Interviewer: The starting design is a 92-residue minibinder: MSKKEAIAYMDAMKSLAVFFAPELSPEELKKKIKSYKKYSVEDEAKEVYSFFKEIGKEDEFSKEEIIEMGKEMLKIRKKAVKKLENHLKKMQ

Its target is the UDP-binding domain of an actinomycete UDP-glucose/GDP-mannose dehydrogenase family protein: MLLLGASYKPNIADTRETPALPVASGLLKSGADVVYHDPNVPEFAVGERELDRVERVEDGLREADLAILLQDHACYDPVRLVASRCLLLDTRGKLAGENIRHL

A model of the two together, with the target as the first chain:
């Protein structure tokens, strides 16, 4: 599973109080492989587990079964995210498409 | 994707709805709570089936297994409703 956005606020490196932590923790406990992308967060850990970072969003979307958009950083192009056809949970309400799910 | 992973993903969806509730107006939050309260086991099972169909795995689970996952998802949704209601109370 791919998490897009590890920071709490858009375009900020700060991970304090990020929803990515509880989400990643729950997914890891289920036995899922969890990777992340964030333009501003080079390392991200859940407890002692360092999550693998995806360098390119496109590569991560190609490899993932599912994705979750947690923060709409400027680097996340809505057109490219929808065009990837990866099943994607959009928590920001910015995307529309057959592969897009909302809260 | 296993049954356990799918439940964890759908649980994450409800947890995120609660996490982001402060971004909603009181009117938007009331509508979400009303919508959540209408869910039945059948509605949850339909969403579970739709999820597996979207990822091409609808044939990996029996109808009975889908319904059982729907029962678990309803419990999770009811917990989310209580948290959303508590947040709405704080806004008033």
């Amino acid at each position: 599973m791919l998490l897009l956005g590890a920071s709490y606020k858009p375009n900020i490196a700060d991970t304090r109080e990020t929803p990515a932590l509880p989400v990643a923790s729950g997914l890891l406990k289920s036995g899922a492989d969890v990777v992340y992308h964030d333009p501003n967060v080079p390392e991200f850990a859940v407890g002692e587990r360092e999550l693998d970072r995806v360098e390119r969003v496109e590569d991560g979307l190609r490899e993932a079964d599912l994705a979750i958009l947690l923060q709409d950083h400027a680097c996340y192009d809505p057109v490219r995210l929808v065009a990837s056809r990866c099943l994607l949970l959009d928590t920001r309400g910015k995307l529309a498409g057959e592969n897009i799910r909302h809260l | 994707m296993s049954k356990k992973e799918a439940i964890a993903y759908m649980d994450a969806m409800k947890s995120l709805a609660v996490f982001f509730a402060p971004e909603l107006s009181p009117e938007e939050l009331k509508k979400k709570i009303k919508s959540y309260k209408k869910y039945s086991v059948e509605d949850e099972a339909k969403e579970v089936y739709s999820f597996f169909k979207e990822i091409g795995k609808e044939d990996e689970f029996s109808k009975e297994e889908i319904i059982e996952m729907g029962k678990e998802m309803l419990k999770i949704r009811k917990k989310a409703v209580k948290k959303l209601e508590n947040h709405l109370k704080k806004m008033q």

How does the binder sit?

Designer: Its first helix lies across a hydrophobic patch including target Val23, Leu66, Leu70, Leu89 and Leu103. The second helix reaches target Leu103, and the third covers target Leu87. All structures and binding effects here are computed predictions, so they may be mistaken.

Interviewer: What does the first trial, M13K/E54V, do?

Designer: Met13, in the first helix, touches target Leu89; Glu54, in the third, touches target Leu87. Predicted binding is stronger, making this the working design. Lys13 additionally reaches target Leu103, while Val54 retains Leu87. Lysine's long stem and valine's hydrophobic branches plausibly suit these leucines, though either mutation could be responsible.

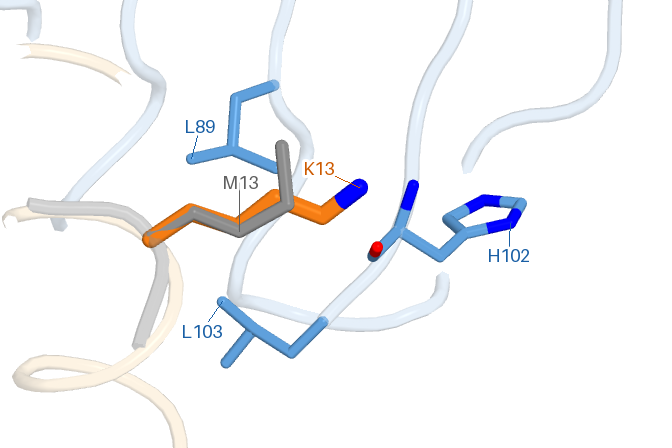
M13K beside target Leu89, His102 and Leu103, with old side chains gray, new ones orange and target residues blue. The close-ups each come from a single predicted structure, whose polar contacts are dashed; the description keeps to bonds found in a majority of the models.

Interviewer: And M1I/E5D?

Designer: The binder's Met1 meets target Met1 and Leu66. Glu5 lies along target Ser30 to Ala32, hydrogen-bonding to the latter's backbone. The pair scores below the working design. Ile1 shifts to target Asp65, and Asp5, perhaps too short, loses the hydrogen bond.

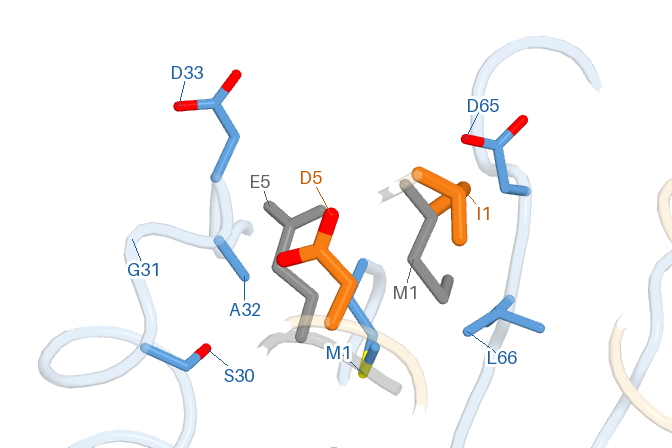
M1I/E5D near target Met1, Ser30, Ala32, Asp65 and Leu66.

Interviewer: What about A12Y/F19S?

Designer: Ala12 touches target Val23, and Phe19 rests against target Tyr8 and Pro19. Predicted binding is far weaker, and the binder cannot be placed reliably. Crowding by tyrosine or loss of the phenylalanine ring are possible causes.

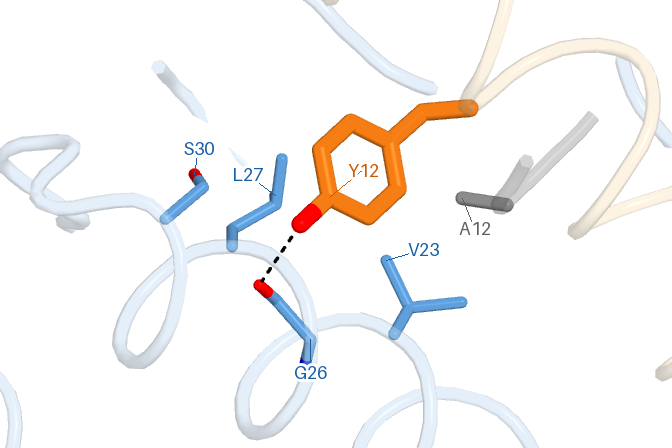
A12Y near target Val23, Gly26, Leu27 and Ser30.

Interviewer: How does F20A/I55V fare?

Designer: Phe20 nestles against target Thr91, Arg92 and Leu103, while Ile55 grazes target Asp65. This is expected to hurt greatly. Ala20 only brushes target Leu103, and Val55 remains peripheral, so the missing ring is the likelier cause.

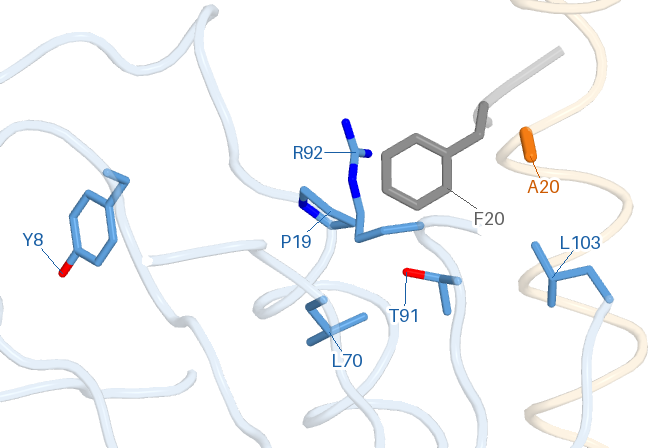
F20A with target Thr91, Arg92 and Leu103.

Interviewer: And K32R/F51M?

Designer: Lys32, in the second helix, hydrogen-bonds to target Leu103's backbone; Phe51, in the third, covers target Leu66 and Leu87. The change is expected to help, and both mutations are kept. Arg32 leans on target Leu103, joined by the binder's Tyr36. Met51 retains target Leu87, and the binder's Ser50 hydrogen-bonds to target Arg101. Flexible methionine may let its helix settle better.

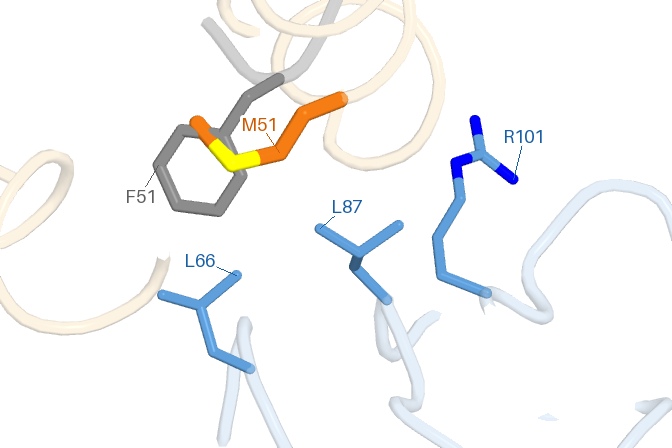
F51M beside target Leu66, Leu87 and Arg101.

Interviewer: What happens with Y9M/L16W?

Designer: Tyr9 lies on target Met1, Leu66, Ile68 and Leu87 and hydrogen-bonds to the strand backbone. Leu16 touches target Val23, Leu70 and Thr91. This scores far below the working design. Met9 loses those bonds, and Trp16 trades target Leu70 for Ile68 and Leu89, suggesting its bulk fits poorly.

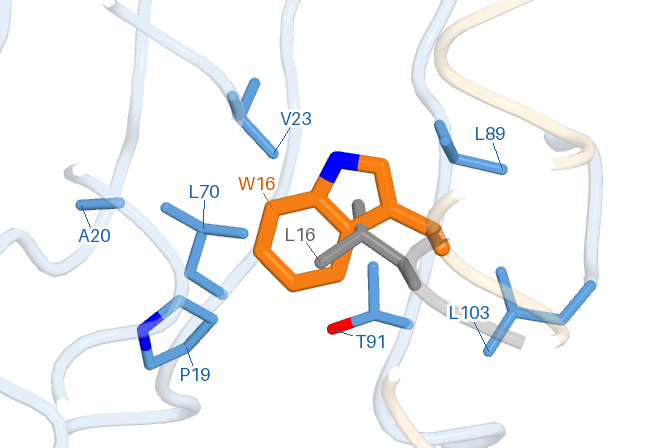
L16W among target Val23, Leu70, Leu89 and Thr91.

Interviewer: And A8H/F20D?

Designer: Ala8 skims target Gly26, Leu27 and Ser30; Phe20 occupies its site by target Arg92. Predicted binding is much weaker. His8 hydrogen-bonds to target Ser30, but Asp20 hardly reaches the target. A short carboxylate probably cannot replace the ring, even near an arginine.

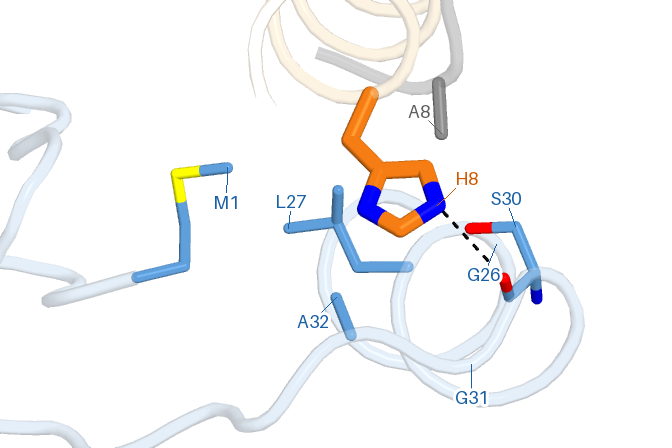
A8H near target Leu27, Ser30 and Ala32.

Interviewer: What about L16Y/F20D?

Designer: These neighbors on the first helix together cover target Val23, Leu70, Thr91, Arg92 and Leu103. The result again scores far below the working design. Tyr16 spreads further and hydrogen-bonds to target Arg92, yet Asp20 stays nearly detached. The shared F20D is suspect, though tyrosine may contribute.

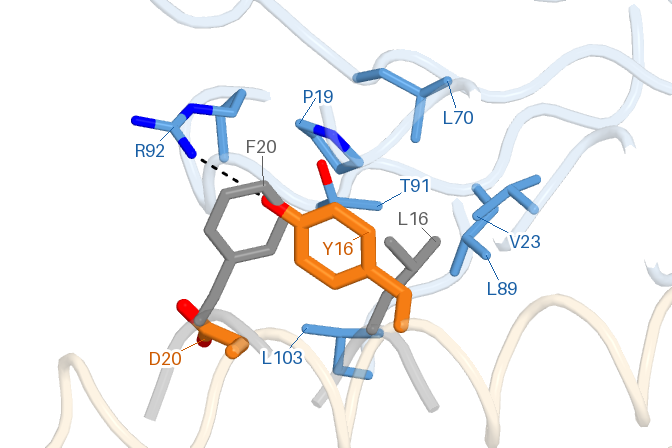
L16Y/F20D with target Val23, Leu70, Arg92 and Leu103.

Interviewer: How about A17P/R32D?

Designer: Ala17 and Arg32 both touch target Leu103. Replacing them is expected to hurt badly. Pro17 keeps that contact, but Asp32 loses it. Proline may distort the first helix, and aspartate may be repelled by the carboxylate ending the target chain at Leu103.

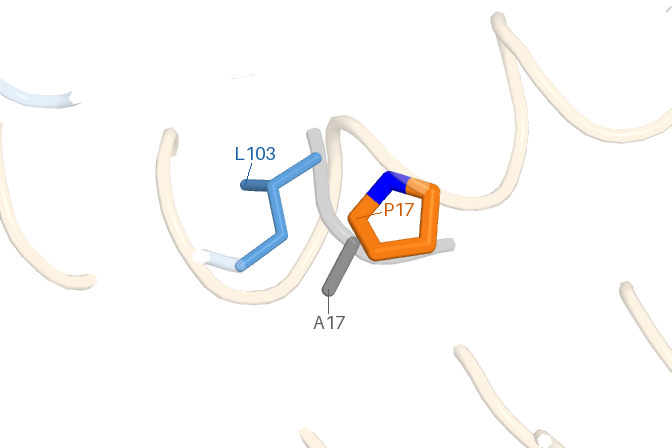
A17P beside target Leu103.

Interviewer: And E5R/A8I?

Designer: Glu5 touches target Gly31 and hydrogen-bonds to Ala32's backbone, while Ala8 sits lightly by target Ser30. Predicted binding is weaker. Arg5 forms a salt bridge with target Asp65, and Ile8 meets target Met1 and Ser30. However, the binder's Tyr9 and Ala12 lose contacts, so the larger side chains may displace the helix.

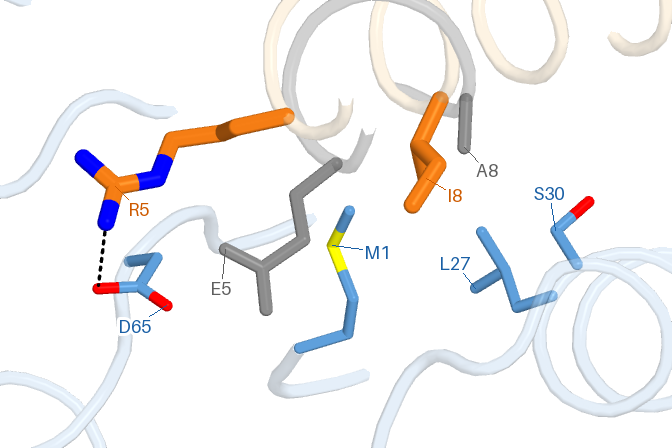
E5R/A8I near target Met1, Ser30 and Asp65, with the old binder laid onto the new pose.

Interviewer: What does K14M/I55V do?

Designer: Lys14, in the first helix, has no lasting target contact; Ile55 now touches target Asp65 and Leu66. This scores above the working design and replaces it. Met14 also stays clear of the target, while Val55 moves onto target Leu87, possibly a better hydrophobic match. The contacts don't fully explain the gain, since the binder's Glu5 loses its hydrogen bond and nears like-charged target Asp65.

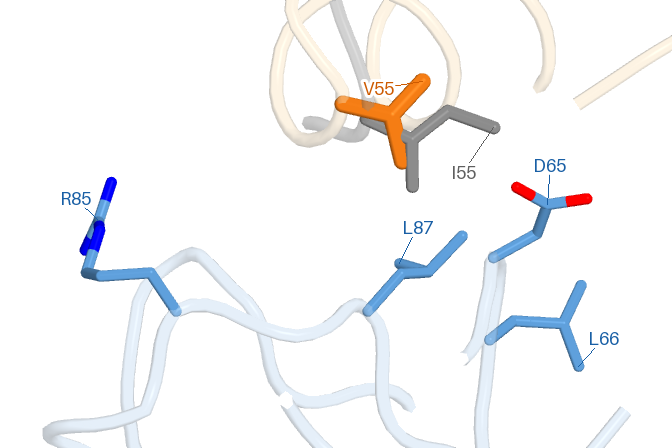
I55V near target Asp65, Leu66, Arg85 and Leu87.

Interviewer: And K13M/A17E?

Designer: Lys13 touches target Leu89 and Leu103 and hydrogen-bonds to His102's backbone. Ala17 grazes target Leu103. Predicted binding is far weaker. Met13 keeps only target Leu89, while Glu17 presses against Leu103. Removing a positive charge and adding a negative one probably suits the target's chain end poorly.

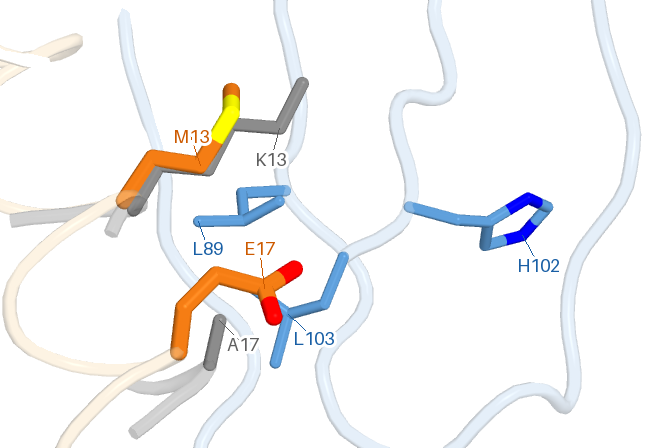
K13M/A17E beside target Leu89, His102 and Leu103.

Interviewer: What about L16Q/F19M?

Designer: Leu16 sits on target Val23 and Leu70, and Phe19 on target Glu17 and Pro19. The pair is expected to hurt considerably. Gln16 touches more of the target but brings a polar amide into a greasy patch, which is likely costly. Met19 meets target Pro19 and Pro22 without a ring's flat face.

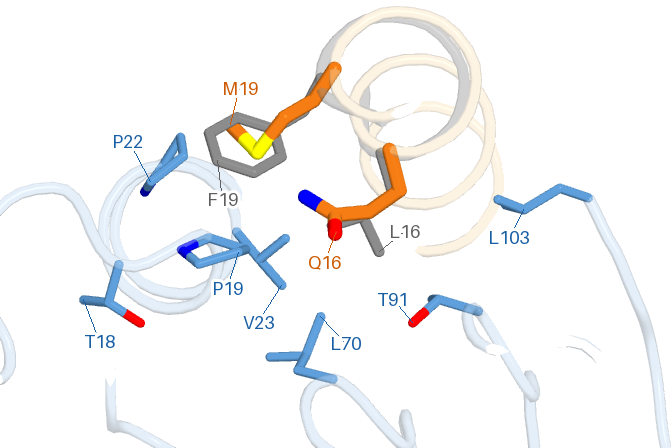
L16Q/F19M among target Pro19, Pro22, Val23 and Leu70.

Interviewer: And Y9L/F20Q?

Designer: Tyr9 now touches target Leu66 and Leu89; Phe20 spans target Pro19, Thr91, Arg92 and Leu103. This scores below the working design. Leu9 finds hydrophobic neighbors, including target Ile68 and Leu87. Gln20 hydrogen-bonds to target Thr91's backbone, apparently a poor exchange for the ring, and the binder's Glu23 loses its salt bridge.

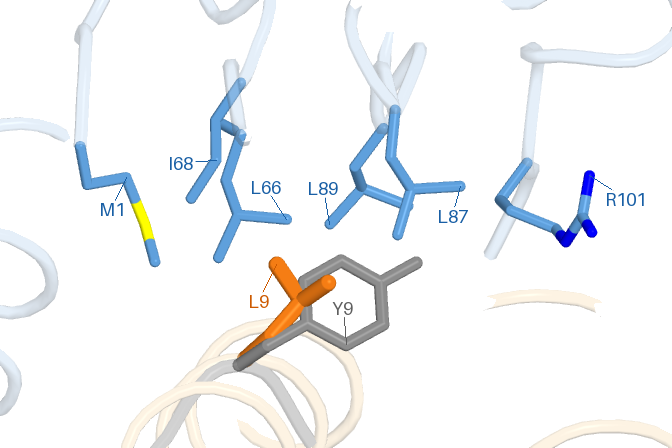
Y9L among target Leu66, Ile68, Leu87 and Leu89.

Interviewer: How does E23D/E47R fare?

Designer: Glu23 forms a salt bridge with target Arg92, and Glu47, in the third helix, with target Arg101. Predicted binding is weaker. Both bridges disappear, presumably because Asp23 is too short and Arg47 carries the same charge as its former partner.

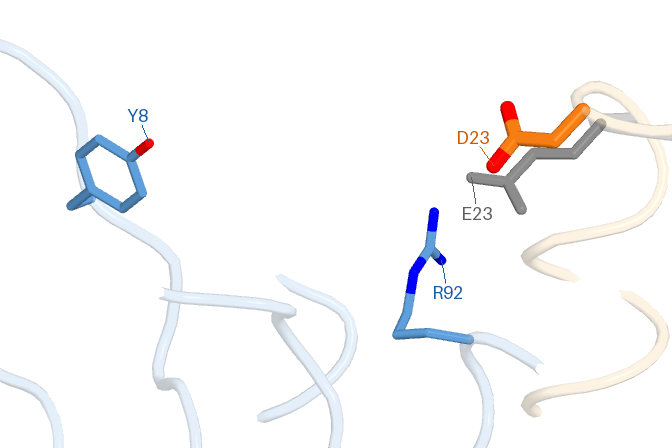
E23D near target Tyr8 and Arg92.

Interviewer: And K13L/F20W?

Designer: Lys13 bonds to target His102's backbone, and Phe20 spans target Pro19 to Leu103 across the fold. This scores far below the working design. Leu13 keeps its leucine contacts but cannot make that bond. Trp20 loses target Thr91 and Arg92, so a larger ring may not fit.

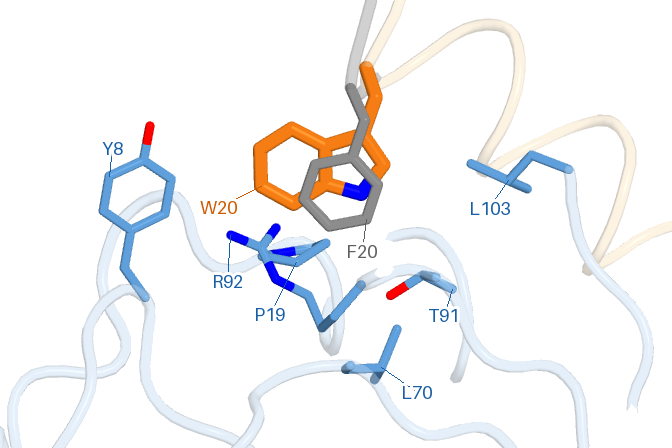
F20W with target Pro19, Thr91, Arg92 and Leu103.

Interviewer: Which design is best overall?

Designer: The one carrying M13K/K14M/K32R/F51M/E54V/I55V scores far above the start, with a confidently predicted interface: MSKKEAIAYMDAKMSLAVFFAPELSPEELKKRIKSYKKYSVEDEAKEVYSMFKVVGKEDEFSKEEIIEMGKEMLKIRKKAVKKLENHLKKMQ

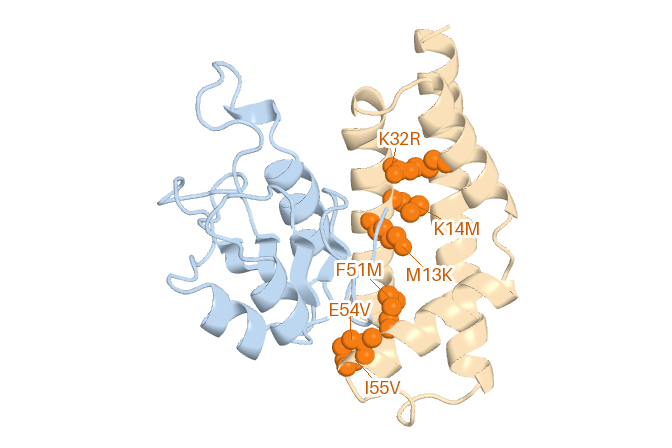
The final complex, target pale blue and binder pale orange, with side chains differing from the start as orange spheres.

Interviewer: What does this target want from a binder?

Designer: Mutations came in pairs, so individual preferences are inferred. The predictions favor a hydrophobic first-helix face: Tyr9 by target Leu66 and Leu89, Leu16 on target Val23 and Leu70, Phe19 on target Pro19, and Phe20 against target Thr91, Arg92 and Leu103. They favor long, positive Lys13 and Arg32 near the target's chain end, and Met51, Val54 and Val55 around target Leu87. At the edges, Glu23 and Glu47 pair with target Arg92 and Arg101.

They disfavor bulk at binder positions 8 and 12, larger or polar residues at 16, replacing Phe20, proline within the first helix, and acidic side chains near target Leu103.